# Refining a minibinder against a fungal ABM domain

The target was an ABM domain-containing protein from Ceratobasidium sp. AG-Ba, possibly one domain of a longer chain.

Target sequence: MDTNLENLKGKIILHGHITAKEGQAERLQGLAKDIHDYALAGNEPGCLAHKLCRNGNDFLVFEEFASVEAVKAHRESPPFQAFLSEIEGGALSTGPPQMAFYEEV

The site was a helical stretch near the target's C terminus and the loop that follows it. The starting design was an 86-residue minibinder that faced this surface with helices 1 and 4.

Starting sequence: QRSPFLRRLIARIFERSLRYLRRREREEGSPDYRRARRYLEEKHARFAAGEEVDSIDVEPFAPLLDKDPELRSHVETLIFFLALNA

All structures and binding outcomes here were computed, and none was measured. Each round made substitutions in the best design so far, called the template, and compared the variant with it.

## Round 1

Together, p.Arg2Tyr and p.Ser73Tyr left the design a stronger predicted binder. Binder Ser73, in helix 4, had only grazed target Thr94 and Gly95, whereas tyrosine lay against both. A flat ring suits the exposed backbone around a glycine, which may explain the gain. Binder Phe80 also reached target Leu84, while loop position 2 made no lasting contact in either form. This variant became the template.

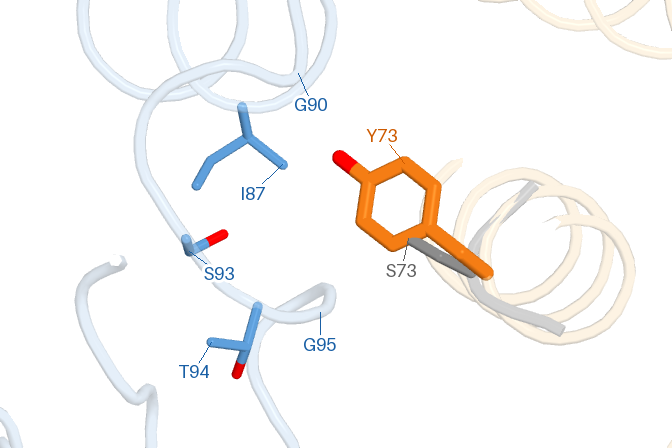
Close-up of p.Ser73Tyr with target Ile87, Gly90, Thr94 and Gly95, showing the old side chain in gray, the new in orange and target residues in blue. Throughout, dashed lines are the polar contacts of just the one model drawn; some don't hold up in repeat predictions, and the text doesn't count them.

## Round 2

With p.Leu9Tyr and p.Ala86Phe, the binder was expected to bind far less avidly than the template. In helix 1, Leu9 had rested against target Leu84, Ser85 and Glu88; tyrosine lost the leucine. At the binder's C terminus, Phe86 merely brushed target Glu6, Lys72 and Arg75, charged neighbours that offer a ring little. Binder Tyr73 gained contact with target Gly90 and a hydrogen bond to the Ile87 backbone, but these recurred in later variants of differing merit. The template was retained.

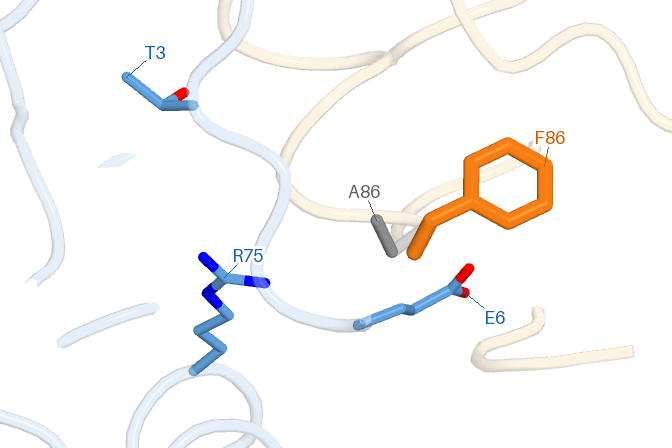
Close-up of p.Ala86Phe with target Thr3, Glu6 and Arg75.

## Round 3

The variant with p.Phe5Trp and p.Phe81Glu looked like a much worse binder in the model and was dropped. Tryptophan in helix 1 kept the contacts of Phe5 with target Gln81 and Leu84. In helix 4, Phe81 had covered target Leu84, Ile87 and Glu88, but glutamate scarcely reached Leu84. Exchanging a hydrophobic ring for an acid near target Glu88 was plausibly costly, though the tryptophan may have contributed.

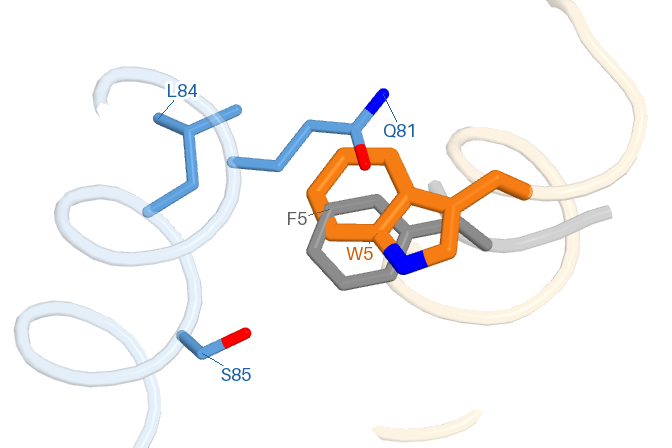
Close-up of p.Phe5Trp with target Gln81, Leu84 and Ser85.

## Round 4

The combination of p.Phe5Tyr and p.Tyr73Met was predicted to show weaker binding than the template. Binder Tyr5 hydrogen-bonded to the backbone of target Gln81 but left Leu84. Binder Met73 kept target Thr94 and lost Gly95, while binder Phe80 shifted from target Leu84 to Met1. The new hydrogen bond apparently did not repay the lost packing, and neither substitution was kept.

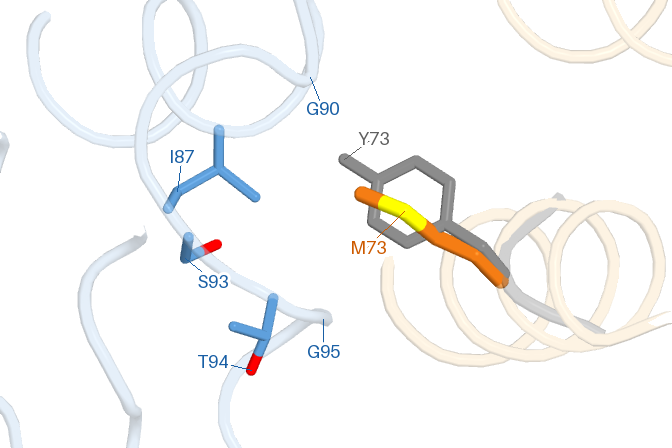
Close-up of p.Tyr73Met with target Ile87, Gly90, Thr94 and Gly95.

## Round 5

Following p.Arg16Met and p.Ala86Glu, the modelled complex showed impaired binding. Arg16, in binder helix 1, had made a salt bridge with target Glu88 and a hydrogen bond to its backbone, and neutral methionine made neither. Binder Glu86 came close to the like charge of target Glu76. Either electrostatic change could have been responsible, and the template stood.

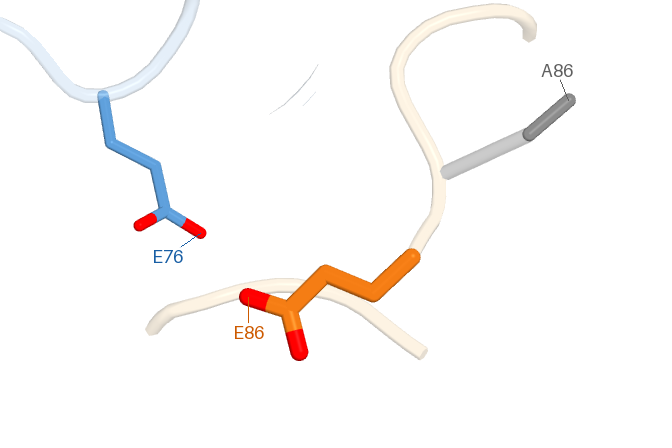
Close-up of p.Ala86Glu with target Glu76, with the old binder laid onto the new pose.

## Round 6

If tested, the variant with p.Arg12Asn and p.Leu84Asn was expected to come out far behind the template. In helix 1, Asn12 lost the salt bridge and packing that arginine had made with target Glu88. In helix 4, binder Leu84 had nestled against target Arg75 and the target's own Leu84; asparagine made only a backbone hydrogen bond to Arg75. The lost hydrophobic contact was a plausible cause, although the pair could not be separated. Both were discarded.

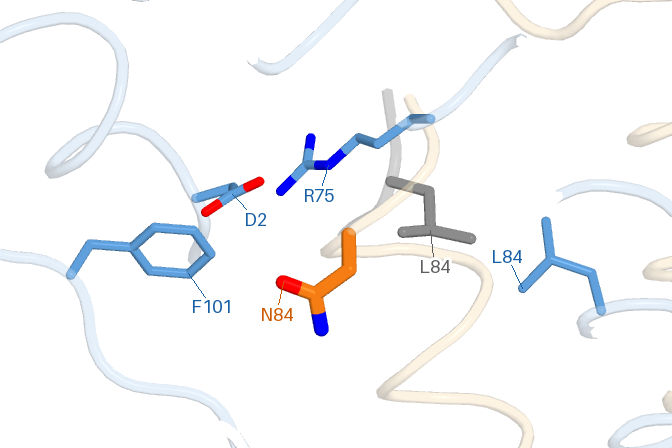
Close-up of p.Leu84Asn with target Arg75, Leu84 and Phe101.

## Round 7

By prediction, p.Phe81Leu and p.Ala86Leu left an about equally good binder. Binder Leu81 lost target Ile87 and Glu88 and only skimmed Leu84, while binder Leu86 settled against target Leu5, Val71 and Lys72. New hydrophobic contact at the terminus may have offset the loss of the ring. The template did not change.

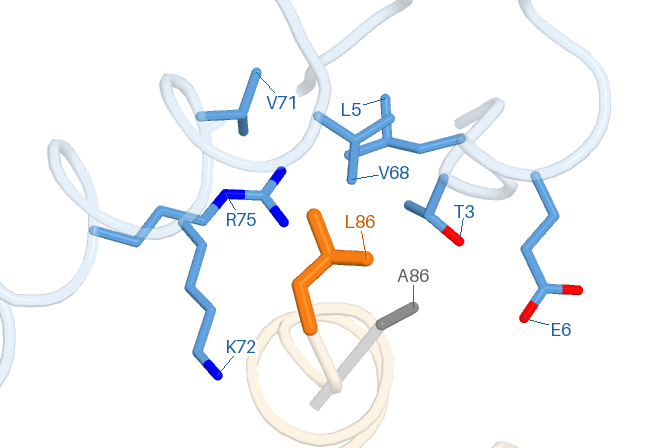
Close-up of p.Ala86Leu with target Leu5, Val71 and Lys72.

## Round 8

The binder with p.Thr77Ala and p.Phe80Gln was expected to bind much less avidly and was set aside. In helix 4, Thr77 had lightly touched target Pro96, and Phe80 had lain across target Leu84, Pro96 and Pro97. The variant could not be placed reliably, so its contacts were unknown. Aromatic rings stack well against proline, making the loss of binder Phe80 the likelier cause.

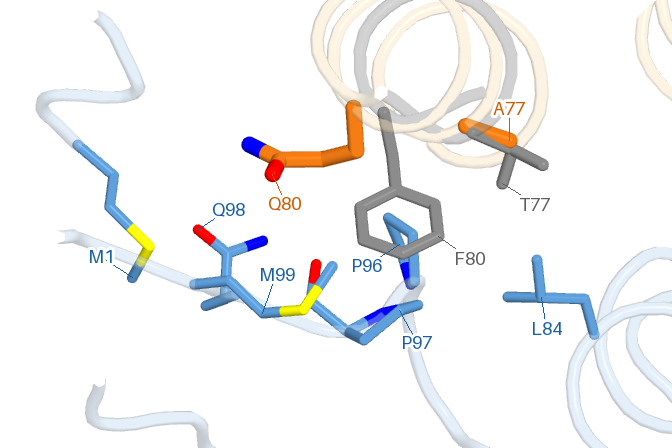
Close-up of p.Phe80Gln and p.Thr77Ala with target Leu84, Pro96 and Pro97.

## Round 9

The variant with p.Phe5Leu and p.Leu6Gly looked like a far poorer binder in the prediction. Binder Leu5 kept target Gln81 but no longer reached Leu84, and Gly6 lost the faint contact that Leu6 had made with that same residue. Glycine also tends to destabilize helices, so both packing and the start of helix 1 may have suffered. Neither change was carried forward.

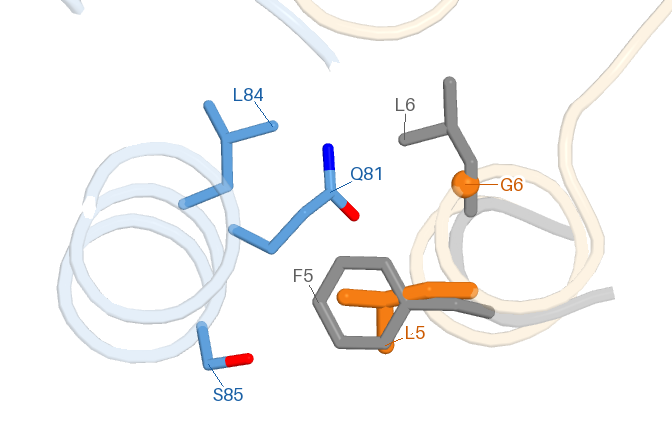
Close-up of p.Phe5Leu and p.Leu6Gly with target Gln81, Leu84 and Ser85.

## Round 10

The set of p.Thr77Ala, p.Phe80Glu and p.Ala86Gln was predicted to show much weaker binding and was rejected. No trustworthy arrangement of the complex emerged, so the role of binder Gln86 could not be read. A charge in place of binder Phe80 was presumably a poor match for target Leu84, Pro96 and Pro97.

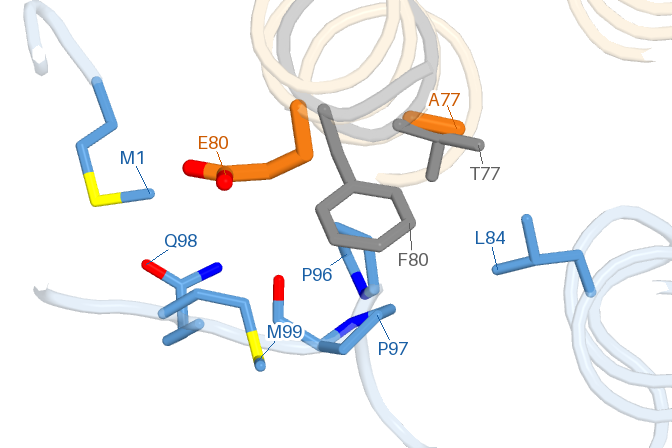
Close-up of p.Phe80Glu and p.Thr77Ala with target Leu84, Pro96 and Pro97.

## Round 11

Following p.His74Arg and p.Phe80Tyr, the complex showed improved computed binding. Position 74, in helix 4, had no persistent target contact before or after. Binder Tyr80 kept a ring against target Pro96 and Pro97, though it lost Leu84. Binder Tyr73 added its contacts with target Ile87 and Gly90, while binder Leu9 lost Ser85 and Arg16 lost its backbone hydrogen bond. These mixed changes did not clearly explain the gain. The variant became the template.

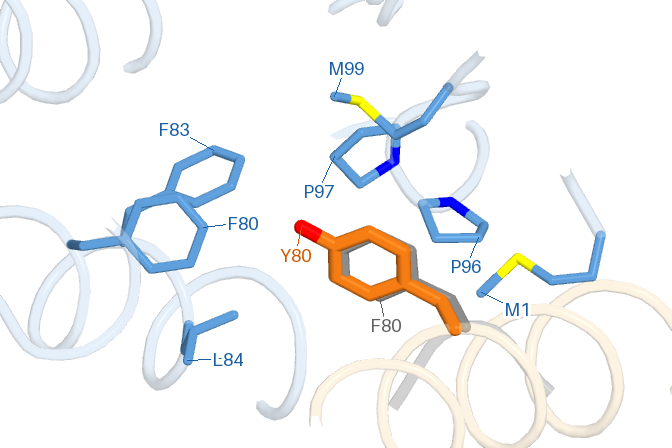
Close-up of p.Phe80Tyr with target Met1, Leu84, Pro96 and Pro97.

## Round 12

A variant with p.Thr77Phe and p.Tyr80Gln was expected to finish well behind the template if tested. Binder Thr77 had sat at the fringe of target Ile87 and Pro96, with Tyr80 on the two prolines. The new complex was too uncertain to interpret, but a ring at position 77 apparently could not replace the one at 80. The template was kept.

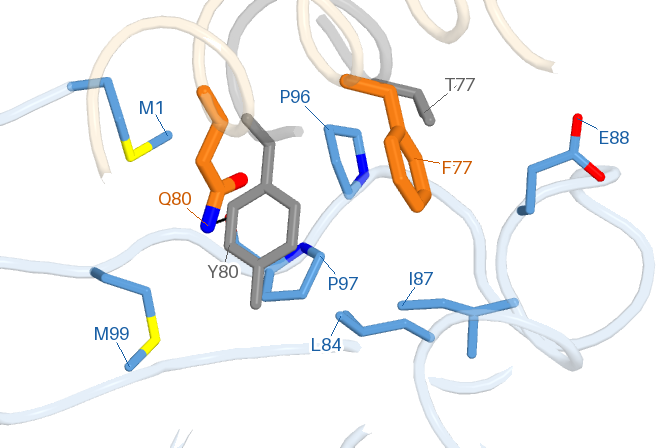
Close-up of p.Tyr80Gln and p.Thr77Phe with target Ile87, Pro96 and Pro97.

## Round 13

Introducing p.Arg12Gln and p.Ala83Gly left predicted binding about as good as before. Binder Gln12 gave up the salt bridge and hardly touched target Glu88, from which binder Phe81 also withdrew. Position 83, in helix 4, remained marginal to target Arg75. The Arg12 salt bridge thus seemed dispensable, pointing toward binder position 84 as the problem in round 6. The pair was not adopted.

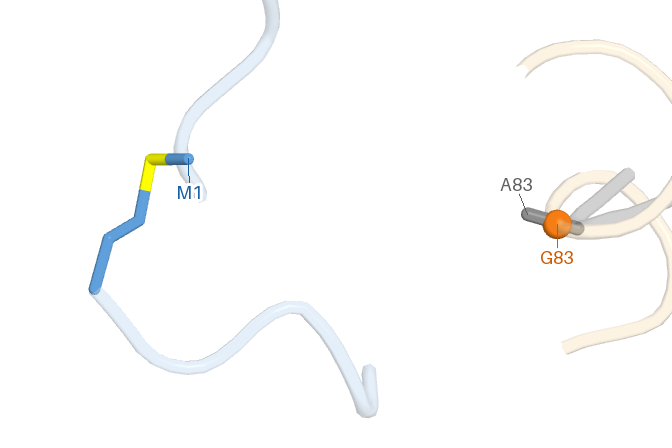
Close-up of p.Ala83Gly with target Met1.

## Round 14

With p.Arg16Lys, p.Glu42Asp and p.Ala86Asp, the binder was expected to bind more avidly than the template. Binder Lys16 preserved the salt bridge with target Glu88, though Phe81 lost contact there, and position 42 in helix 2 stayed off the interface. Where alanine had made only glancing contacts, binder Asp86 rested against target Lys72 and formed a salt bridge with it. This was the likeliest source of the gain. The longer glutamate of round 5 had instead approached target Glu76, suggesting that reach mattered as well as charge. All three substitutions entered the template.

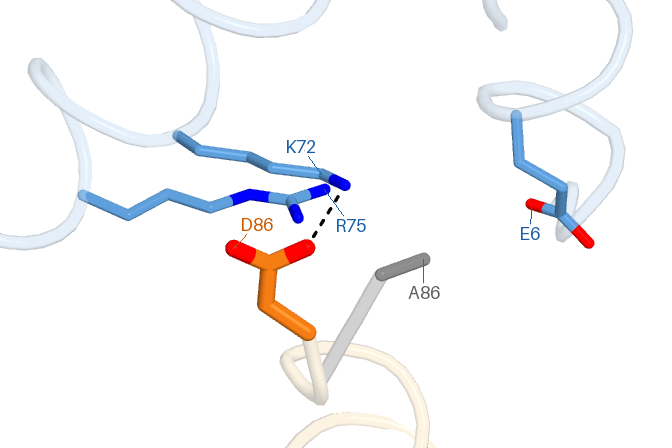
Close-up of p.Ala86Asp with target Glu6, Lys72 and Arg75.

## Round 15

The variant with p.Ile13Met and p.Leu84Glu looked like a worse binder in the model. In helix 1, Met13 leaned on target Glu88 as isoleucine had. Binder Glu84 stayed against target Arg75, adding a salt bridge and a backbone hydrogen bond, but lost target Leu84. As in round 6, polar bonds seemed a poor exchange for this hydrophobic contact. The template remained.

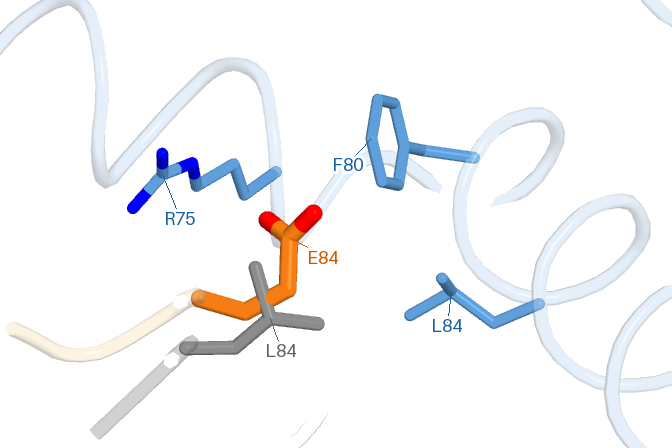
Close-up of p.Leu84Glu with target Arg75, Phe80 and Leu84.

## Round 16

Combined, p.Phe5Leu, p.Leu9Ile and p.Glu76Arg were predicted to give far weaker binding and were discarded. Binder Leu5 retained only target Gln81, and Ile9 only Glu88, so both had let go of target Leu84. In helix 4, Arg76 met target Pro96 as glutamate had. The retreat of helix 1 from the target's leucine was a plausible explanation, though the charge reversal could not be excluded.

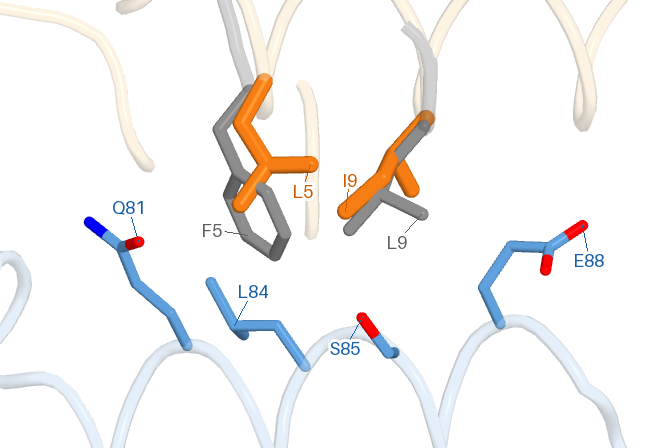
Close-up of p.Leu9Ile and p.Phe5Leu with target Gln81, Leu84, Ser85 and Glu88.

## Round 17

Following p.Leu9Asn and p.Arg12Ala, modelled binding was essentially unchanged, and the template stayed. Binder Asn9 lost target Leu84 and only brushed Ser85 and Glu88, while Ala12 made slight contact with Glu88. Lost packing at position 9 was therefore unlikely to explain rounds 2 and 16 alone. The accompanying substitutions, or the awkward shapes of tyrosine and isoleucine, may have mattered more.

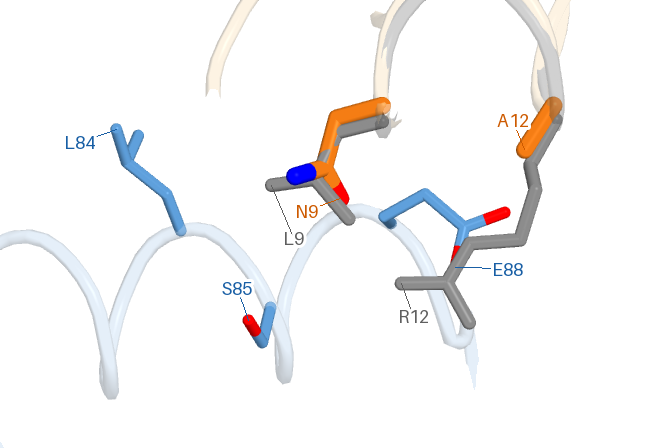
Close-up of p.Leu9Asn and p.Arg12Ala with target Leu84, Ser85 and Glu88.

## Round 18

The variant with p.Val58Glu, p.Thr77Ala and p.Tyr80Gln was expected to trail far behind the template in a test. Loop position 58 stayed clear of the target, and Ala77 only grazed target Pro96. Binder Gln80 contacted target Met1 and Pro96 and hydrogen-bonded to the Pro97 backbone, but lost the packing against Pro97 and Leu84 that tyrosine had in this template. Binder Phe5 also left target Leu84, while Tyr73 gained Ser93 and Pro96. The new contacts apparently could not replace the ring, and nothing was retained.

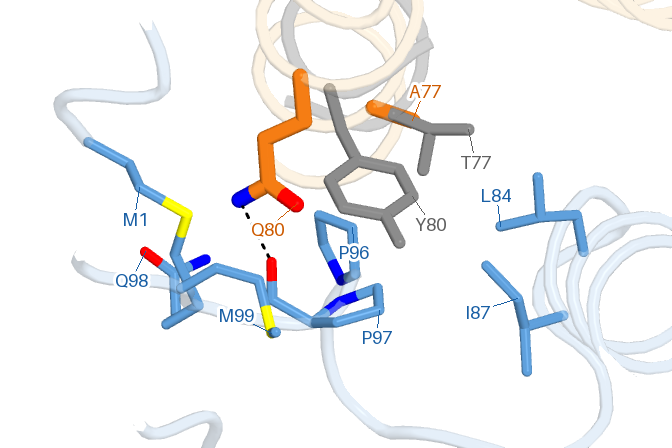
Close-up of p.Tyr80Gln and p.Thr77Ala with target Met1, Leu84, Pro96 and Pro97.

## Round 19

Together, p.Leu6Ala, p.Ile13Leu and p.Phe81Leu left a weaker predicted binder and were not kept. Binder Ala6 lost a faint contact with target Leu84, and Leu13 stayed against target Glu88. Binder Leu81 lost target Ile87 and scarcely met Leu84. Unlike round 7, no new hydrophobic contact compensated, which may explain the different outcome.

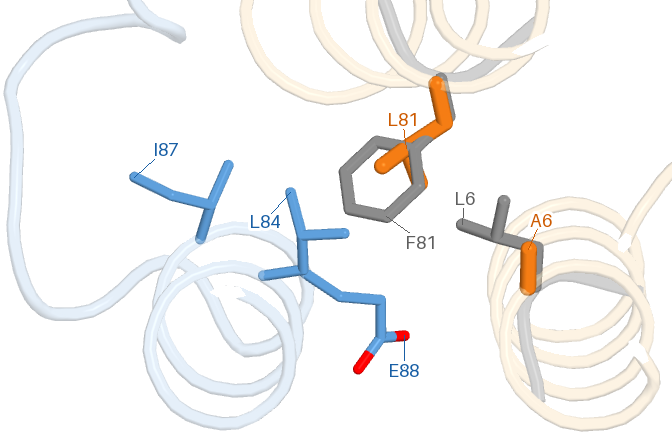
Close-up of p.Phe81Leu and p.Leu6Ala with target Leu84, Ile87 and Glu88.

## The final design and what the target favored

The best design came from round 14 and carried p.Arg2Tyr, p.Arg16Lys, p.Glu42Asp, p.Ser73Tyr, p.His74Arg, p.Phe80Tyr and p.Ala86Asp. It was predicted to bind far better than the starting design, with a confidently modelled interface.

Final sequence: QYSPFLRRLIARIFEKSLRYLRRREREEGSPDYRRARRYLEDKHARFAAGEEVDSIDVEPFAPLLDKDPELRYRVETLIYFLALND

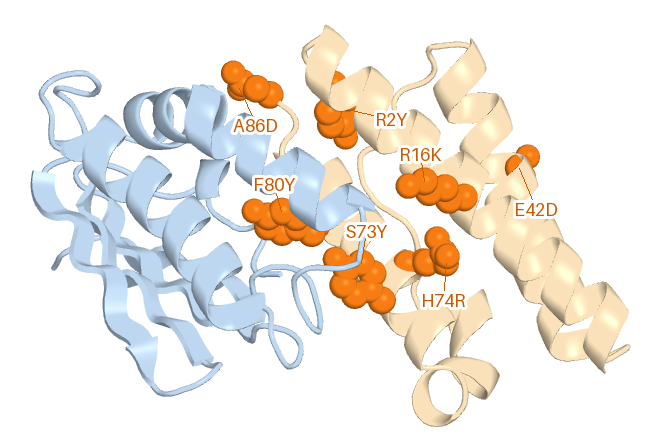
The whole final complex, with the target in pale blue, the binder in pale orange and side chains that differ from the start as orange spheres.

No substitution was tried alone, so each preference was an inference. The predictions favored hydrophobic cover for target Leu84 and Ile87, supplied by binder Phe5, Phe81 and Leu84. Along the target's loop they favored rings: binder Tyr73 against Gly90, Thr94 and Gly95, and tyrosine or phenylalanine at binder position 80 against Pro96 and Pro97. At the edges they favored a positive charge at binder position 16 for target Glu88, and aspartate at binder position 86 for target Lys72. Binder positions 9 and 12 tolerated some smaller residues.

The predictions argued against replacing binder Phe5, against glycine at position 6, and against a glutamate at position 86 that strayed toward target Glu76. Most consistently, they disfavored amide or acidic side chains at binder positions 80, 81 and 84, even where these formed new hydrogen bonds or a salt bridge.